# A nanobody against an arachnid NIPSNAP protein

The target is a NIPSNAP domain-containing protein from an arachnid, and the binder is a nanobody of 115 residues.

Target sequence: MFTYLCAGYIGVLFRRQGHIGLRAALISDRKFTIPPLNTPSRDSSIDRLHLSKEPQKIYEIRTYSVRPKYFKEYVRHTEDHFHLRIRHSKLFGFWTTELGALNQVIHIWEYDSHDHRAKVRQALANDKEWQENYITKVSPMYINQTNATMTLLPWSIITLPSKSGLYELQIFNMNSHTDIWDGRLKAAMELSSLKLKSSNSLLVACFTSIFGPHNTVYALWQHDSFDKFAFGKLQLLNEPDRSTLHAFYHEVLTGYSKGLNPHKASPLQ

Starting nanobody: QLQLVESGGGLVQAGGSMRLSCAASRNIELYLMGWHRQAPGKQRELVAKIQDDYAEYADSVKGRFTISRDNTKNTVYLQMNSLKVEDTAVYYCAADGFGDKGPYWGQGTQVTVSS

Structure prediction before any mutation:
């Protein structure tokens, strides 16, 4: 159905990060003075720090292929020991694949930056409890592992579900010869969110790659069920306004969807 | 947006116990919840944090303090046992979500441990 090519979306990401200079000034100018006792305390420092807060968060998606004979044991070991990993950084979500891939595990992590991720990885390498109780036991169970780092698209927010559900990870490789795929993606995701709301489908977040496959979009959805989503997708194919979806799919070089079950350790259930 | 209100602080004798509560204005299930403290003249430090069912503690309080949460009441607790004079501080509740959701802080509650 789709074809893939990379687009120059990185330029948009760097422009969105154009506030980097404020961070250096605030680090060198620590104003920790105690105000006079009879002077009312002002909370304006929160507003100043809020604008000068960290550059955009980054996310890492990790995909593990697990030997089928170990998959049940892997899931159980992870239930017992994954707290040793979670204490080091924020787990966004943890899933097992059900449709589109088998015997895979996917987790997404939030970091303040690539430098923050590097510090976390160094700490994990030196964490004997993590290494001995988890890594040494589960490493032989893997067939392979891959990762990518990504950021939220400029128009995307994180919308957290209010109830448990099933998940879909859509992976699109976008046309690299134009700057228009971002706008067409936005319009298609907004239309899909509107038309799939009656099927209780929720767009959780929409990311674009930094390291990994270039010009790649990761769109995470929650659905009540895969059957309700499949029915809602048929409704989208019959949408009278075909131009929005057609314009988007014209920019998609290849597309793929994975149906996901949340793991017990996942914050997103 | 998310409001946090601490309670349960006060004066306690060394060796005693105290429980702090942090009531949130909305659901906290998807937040990393924590307790921090700041003693006079010192920097704020992490005491305990909890994400889902997973708790972590500062070394200085391990075995004496227990963090817990009740998502049905949107409340986080800090049970403090075997209190020491050096535990005297203002204790702050914190909530840290994903993306731009946080961190949010409570107003703090004073804990004073007398010898």
């Amino acid at each position: 159905m789709f074809t893939y090519l990379c687009a120059g979306y990185i330029g948009v990401l760097f422009r969105r990060q154009g506030h980097i200079g404020l961070r250096a000034a605030l680090i060198s100018d620590r104003k920790f003075t105690i105000p006079p006792l009879n002077t009312p305390s002002r909370d304006s420092s929160i507003d100043r720090l809020h604008l000068s807060k960290e550059p955009q968060k980054i996310y890492e998606i990790r995909t593990y292929s697990v030997r089928p004979k170990y998959f049940k044991e892997y899931v159980r070991h992870t239930e017992d020991h994954f707290h040793l990993r979670i204490r080091h950084s924020k787990l966004f979500g943890f899933w097992t694949t059900e449709l589109g891939a088998l015997n895979q595990v996917i987790h997404i992590w939030e970091y303040d930056s690539h430098d923050h991720r590097a510090k976390v990885r160094q700490a994990l390498a030196n964490d004997k409890e993590w290494q001995e109780n988890y890594i040494t036991k589960v490493s032989p169970m893997y067939i392979n592992q891959t990762n990518a780092t990504m950021t939220l698209l400029p128009w995307s927010i994180i919308t957290l579900p209010s109830k448990s559900g099933l998940y879909e990870l859509q992976i699109f490789n976008m046309n690299s010869h134009t700057d228009i795929w971002d706008g067409r993606l936005k319009a298609a995701m907004e239309l899909s969110s509107l038309k799939l709301k009656s099927s209780n489908s929720l767009l959780v977040a929409c990311f674009t790659s930094i390291f990994g496959p270039h010009n790649t979009v990761y769109a995470l959805w929650q659905h009540d069920s895969f059957d309700k989503f499949a029915f809602g997708k048929l409704q989208l194919l019959n949408e009278p306004d075909r131009s929005t979806l057609h314009a988007f799919y014209h920019e998609v070089l290849t597309g793929y969807s994975k149906g996901l079950n949340p793991h017990k350790a996942s914050p997103l259930q | 947006q998310l409001q946090l209100v601490e309670s349960g602080g006060g004066l306690v004798q060394a060796g005693g116990s105290m429980r702090l509560s942090c009531a949130a204005s909305r659901n906290i299930e998807l937040y990393l919840m924590g307790w921090h403290r700041q003693a006079p003249g010192k920097q704020r430090e992490l005491v305990a944090k909890i994400q889902d069912d997973y708790a972590e503690y500062a070394d200085s309080v391990k075995g004496r303090f227990t963090i817990s949460r009740d998502n049905t009441k949107n409340t986080v607790y800090l049970q403090m046992n075997s209190l020491k004079v050096e535990d005297t501080a203002v204790y702050y509740c914190a909530a840290d979500g994903f993306g731009d959701k946080g961190p949010y802080w409570g107003q703090g509650t004073q804990v004073t441990v007398s010898s």

The site takes in a target helix carrying H83, I86 and R87, the loop residue K90, strand residues F92 and E110, and loops around L160 and P267. Numbering is sequential along each chain, with no antibody scheme. Below, target residues are marked as such, and all others belong to the nanobody, whose binding loops are CDR1, CDR2 and CDR3.

All structures and binding changes here are computed predictions, not measurements. Each trial is compared with the parent, the best design up to that point.

1. Problem: What does K49N+G102A do? Solution: It gives a predicted loss. In the parent, K49 in CDR2 hydrogen-bonds to the backbone of target R87, while G102 in CDR3 has no lasting contact. The variant cannot be placed reliably. Asparagine may be too short to reach that backbone, but either mutation could be responsible.

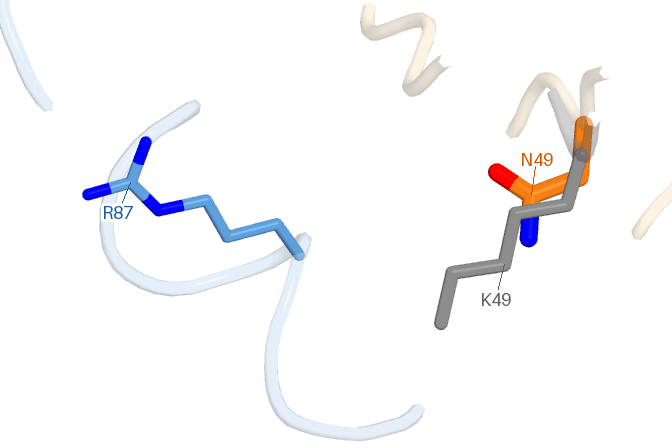
K49N beside target R87, with the old side chain gray, the new one orange and the target blue. These views use one predicted model apiece and draw its polar contacts as dashes; the discussion ignores those that don't recur across predictions.

2. Problem: How does G97S+G99Q in CDR3 fare? Solution: It ranks lower. The backbones of G97 and G99 hydrogen-bond to target K90 and E110, respectively, whereas the variant's position is uncertain. Glycine allows close approaches and unusual backbone angles, which one or both positions may need.

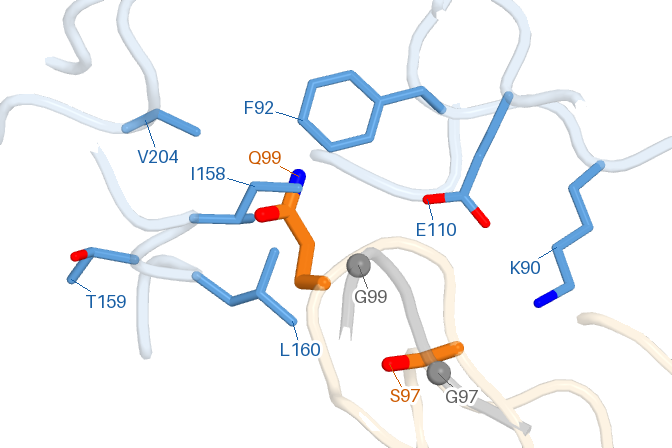
G97S+G99Q overlaid on the parent's pose, near target K90, F92, E110 and L160.

3. Problem: What follows from lengthening a CDR3 acid with D100E? Solution: The ranking is about the same, and the parent stays. D100 has no steady partner, and E100 only grazes target K57. The nanobody shifts and Q51 gains a hydrogen bond to the backbone of target L91, with no evident net benefit.

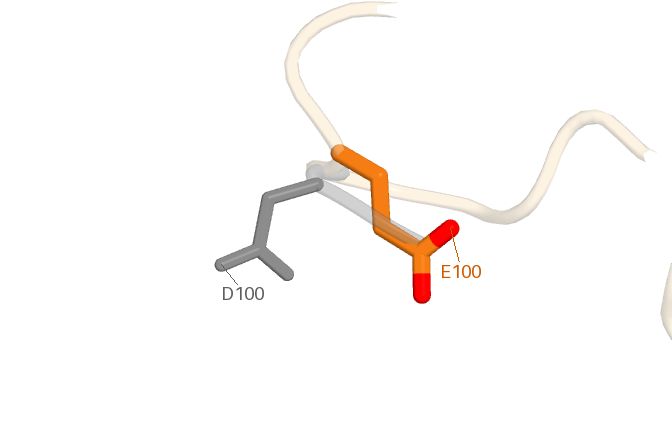
D100E, with no target residue near enough to draw.

4. Problem: What about G99M alone? Solution: It is expected to reduce affinity. The parent's backbone hydrogen bond to target E110 gives way to a complex the model cannot settle. This isolates position 99 and suggests that a side chain there crowds the target or distorts the loop.

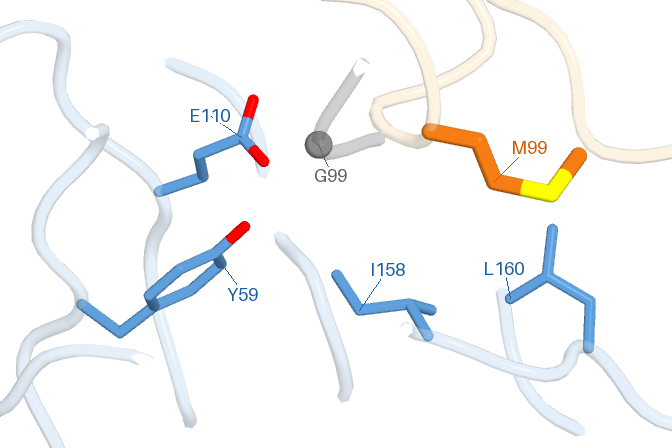
G99M overlaid on the parent's pose, near target Y59, E110, I158 and L160.

5. Problem: What does D96G do in CDR3? Solution: By the model, the variant is less likely to bind. D96 forms a salt bridge with target K90, and with glycine no dependable pose emerges. Losing the charge pair is a likely cause, though extra loop flexibility could contribute.

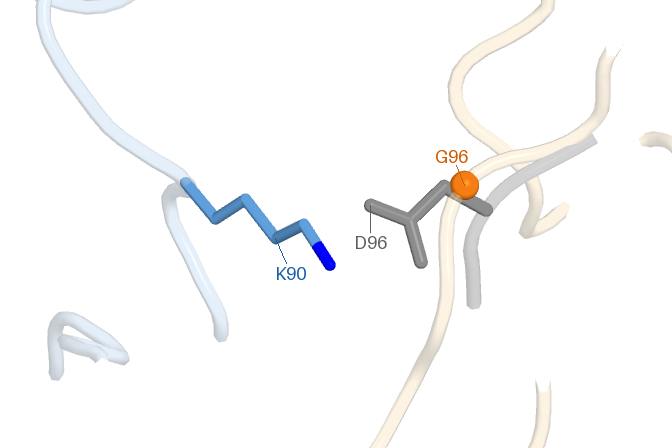
D96G overlaid on the parent's pose, beside target K90.

6. Problem: How does Y54L in CDR2 compare? Solution: It ranks lower. Y54 rests against target H83 and I86, while the leucine variant has no clear placement. Leucine is hydrophobic too, but probably covers this helix less well than a broad aromatic ring.

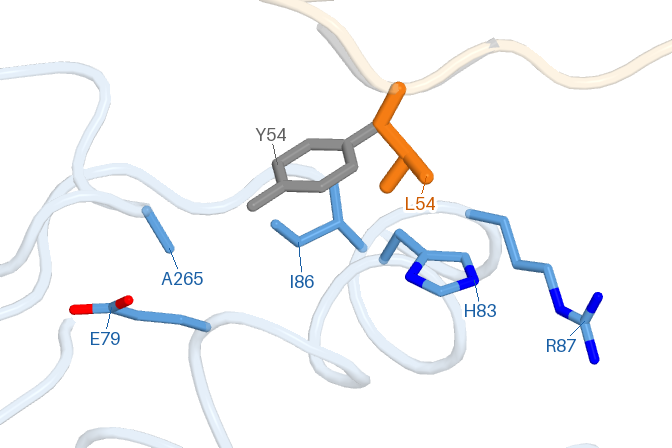
Y54L overlaid on the parent's pose, near target H83, I86, R87 and A265.

7. Problem: What happens when D52N removes a CDR2 charge? Solution: It brings a predicted gain and is carried forward. D52 only brushes target A265, S266 and P267, whereas N52 hydrogen-bonds to the backbone of target A265 and packs against target P267. The pose shifts, Y54 reaches target A265, and Q51 bonds to the backbone of target L91. Unlike aspartate, asparagine can donate a hydrogen bond to a backbone carbonyl, which plausibly explains the preference.

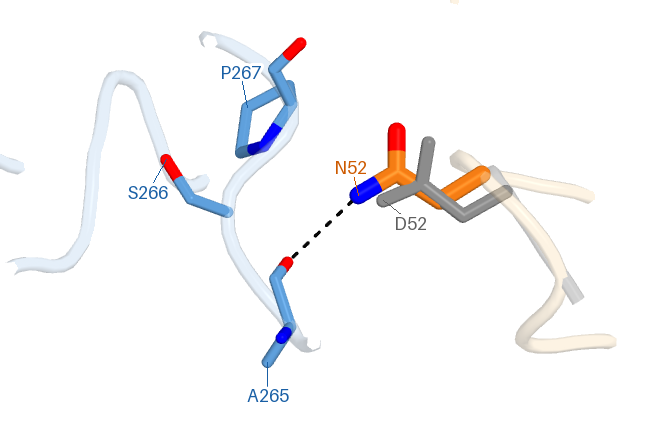
D52N beside target A265, S266 and P267.

8. Problem: What is the effect of N52F+G97L? Solution: The predicted loss is large. The parent's N52 bonds to target A265 and its G97 to target K90, but the variant finds no convincing pose. Phenylalanine lacks the hydrogen-bonding amide, and leucine may crowd CDR3, though their effects cannot be separated.

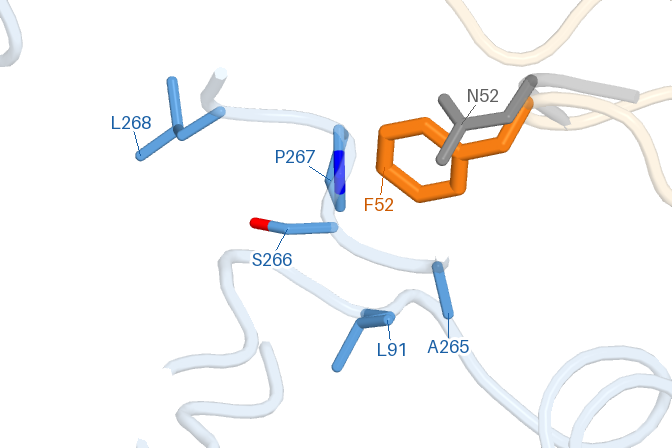
N52F overlaid on the parent's pose, near target L91, A265, S266 and P267.

9. Problem: Where does E29K+D100E rank? Solution: It ranks higher and becomes the parent. Position 29 in CDR1 has no steady contact before or after. Position 100 trades a glancing touch on target P55 for one on target K57, and K101 gains a salt bridge with target E54. That bridge or the more positive overall charge might help, but this trial credits neither mutation alone.

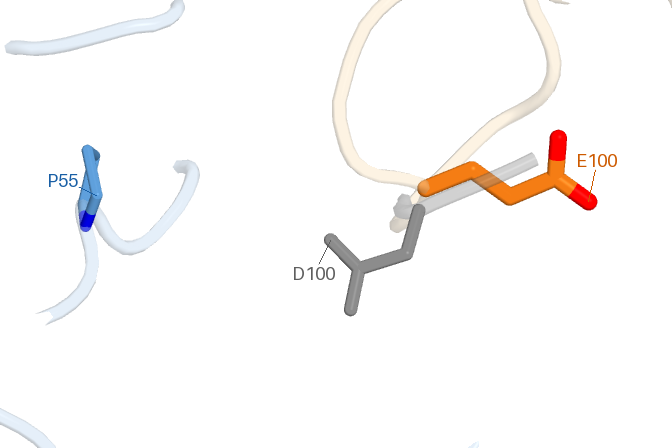
D100E near target P55.

10. Problem: What does K101G change? Solution: It is expected to reduce affinity. The salt bridge to target E54 disappears, G101 finds no partner, and the nanobody shifts. D96 also loses a backbone hydrogen bond to target K90, so the cost may reflect a looser CDR3 as well as the missing charge.

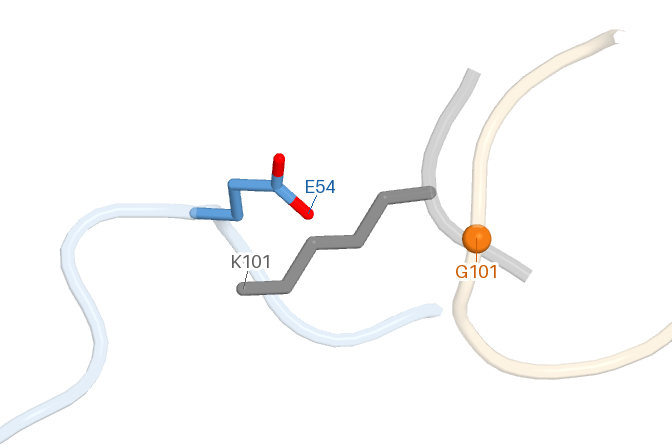
K101G beside target E54.

11. Problem: How does L30V+Q51D fare? Solution: It ranks far lower. L30 in CDR1 nestles against target L160, P267 and L268, while Q51 lies against target K90 and bonds to the backbone of target L91. The variant's contacts cannot be assigned with confidence. Both replacements are shorter and may fail to reach these partners.

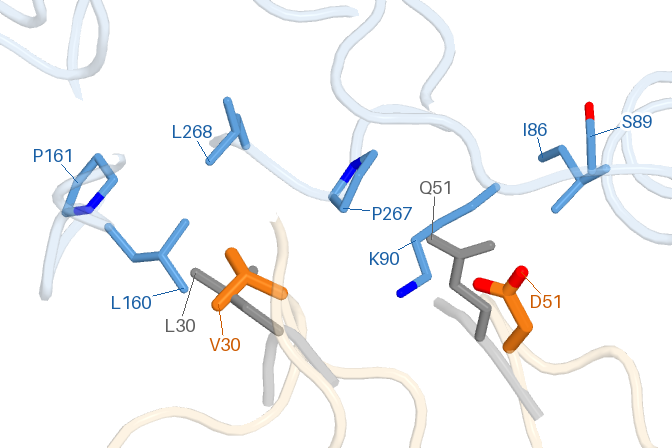
L30V+Q51D near target K90, L160, P267 and L268.

12. Problem: What comes of adding two aromatics with L30W+D96Y? Solution: The model finds binding far less likely. No reliable pose replaces L30's hydrophobic packing or D96's salt bridge and backbone bond with target K90. Given trial 5, losing the acid is a plausible cause, so tryptophan's own effect remains unknown.

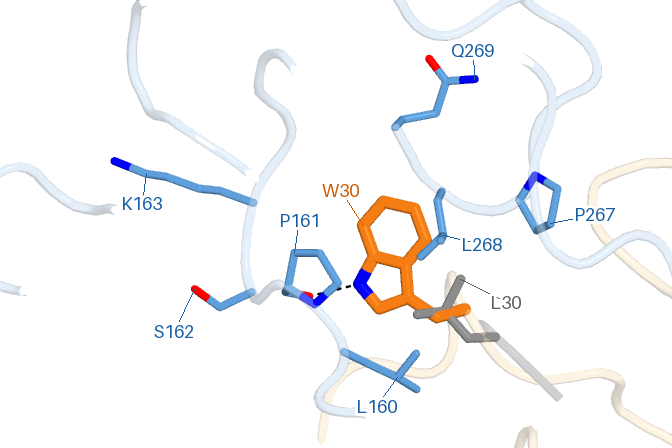
L30W near target L160, P161, P267 and L268.

13. Problem: What does G99W do? Solution: It gives a large predicted loss. In this parent, the G99 backbone hydrogen-bonds to target Y59 and E110, and with tryptophan the complex is unresolved. Alongside the methionine result, this suggests the loop lies too close to the target to accept bulk here.

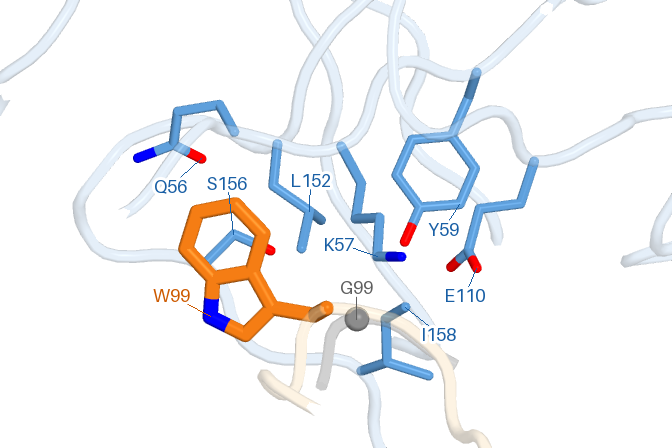
G99W near target K57, Y59, E110 and I158.

14. Problem: What happens on reverting with E100D? Solution: Predicted binding is essentially unchanged, and the parent keeps E100. The faint touch on target K57 goes, as does the salt bridge from K101 to target E54, so that bridge seems dispensable. This points to E29K as the useful mutation in trial 9, although no contact explains why.

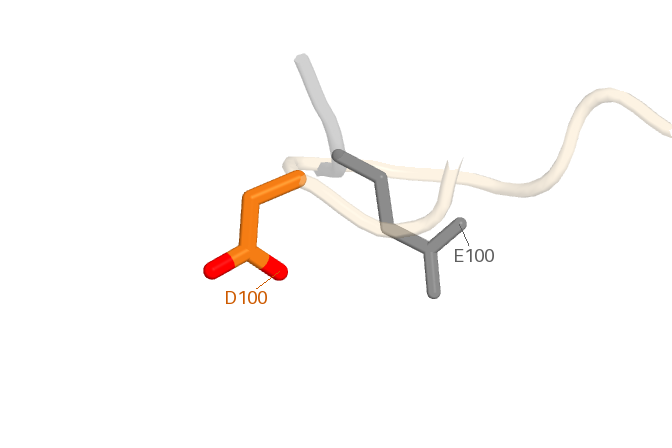
E100D, with no target residue within drawing range.

15. Problem: How does L30Y compare? Solution: It is expected to enhance affinity and joins the parent. Y30 keeps leucine's contacts with target L160, P267 and L268, adds packing against target P161, and hydrogen-bonds to that proline's backbone. F98 also gains contacts with target L160 and P267. Tyrosine seems to suit a hydrophobic patch with a polar backbone at its edge.

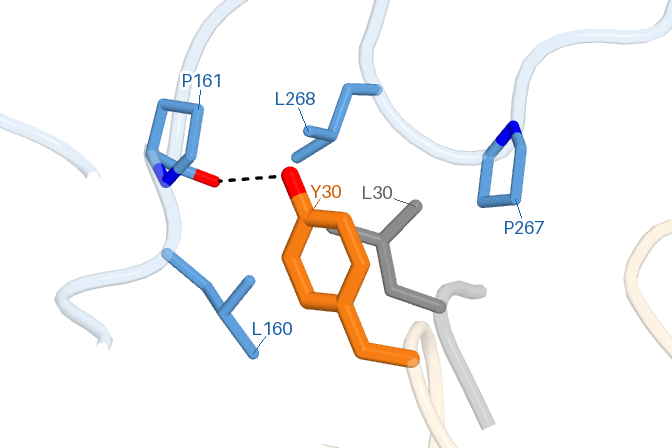
L30Y among target L160, P161, P267 and L268.

16. Problem: What does E56F do in CDR2? Solution: It ranks about level, so E56 stays. Both side chains lean on target R87, and the variant loses the contact between Y30 and target P267. The salt bridge E56 makes with target R87 in the starting design is already absent from this parent, which may be why the charge matters little.

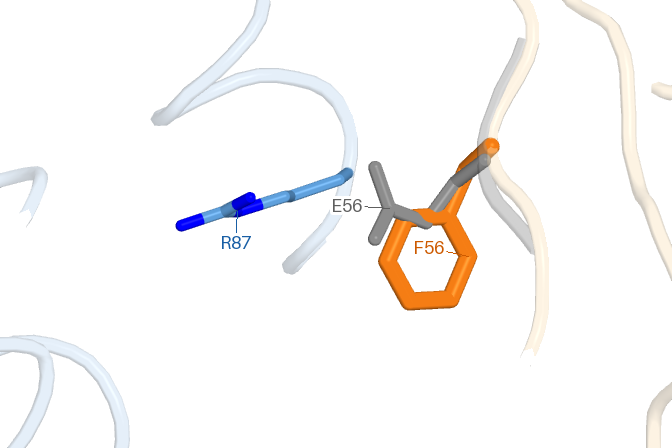
E56F beside target R87.

17. Problem: What is the effect of Y30V? Solution: It ranks far lower. V30 touches only target L160, giving up the hydrogen bond and the packing against target P161, P267 and L268. D96 also loses its backbone bond to target K90, and F98 its contact with target L160. Valine appears too small to span the patch.

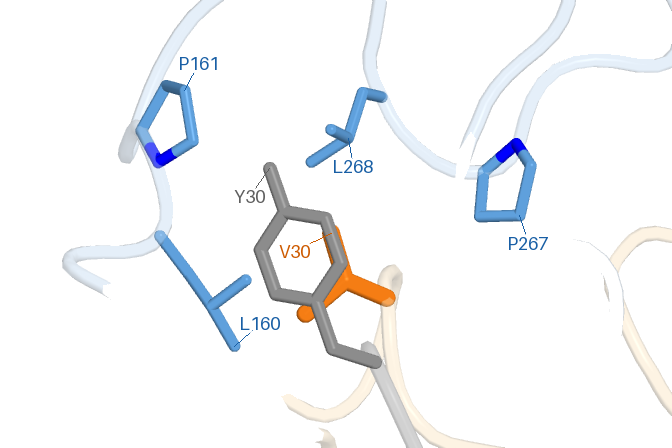
Y30V among target L160, P161, P267 and L268.

The best design comes from trial 15 and carries E29K+L30Y+D52N+D100E. It ranks far higher than the start, and its interface is predicted with confidence.

Final nanobody: QLQLVESGGGLVQAGGSMRLSCAASRNIKYYLMGWHRQAPGKQRELVAKIQNDYAEYADSVKGRFTISRDNTKNTVYLQMNSLKVEDTAVYYCAADGFGEKGPYWGQGTQVTVSS

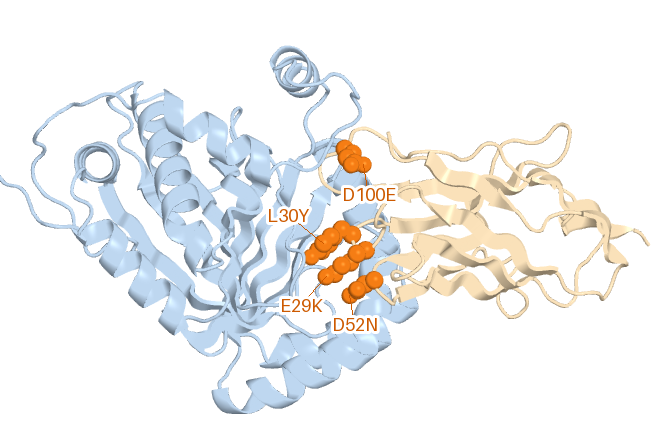
The final complex, with the target pale blue, the nanobody pale orange and the E29K+L30Y+D52N+D100E side chains as orange spheres.

What does this target want from a binder? The predictions favor tyrosine at 30, covering target L160, P161, P267 and L268, and a neutral hydrogen-bond donor at 52, where asparagine meets the backbone of target A265 and S266. They prefer the ring of Y54 to leucine against the target helix, and an acid at 96 opposite target K90.

In CDR3, the favored designs keep G97 and G99, which bond through their backbones, on either side of F98, which packs against target K90, L91, F92, L160 and P267. K49 and Q51 add hydrogen bonds to the target backbone. Support varies: F98 is never mutated, and positions 49, 51 and 97 change only in pairs. Lysine is preferred to glycine at 101 and appears helpful at 29, while 56 and 100 tolerate the swaps tried.

The predictions argue against adding bulk at 99, shrinking 30 to valine, removing the acid at 96 or leaving an aspartate at 52.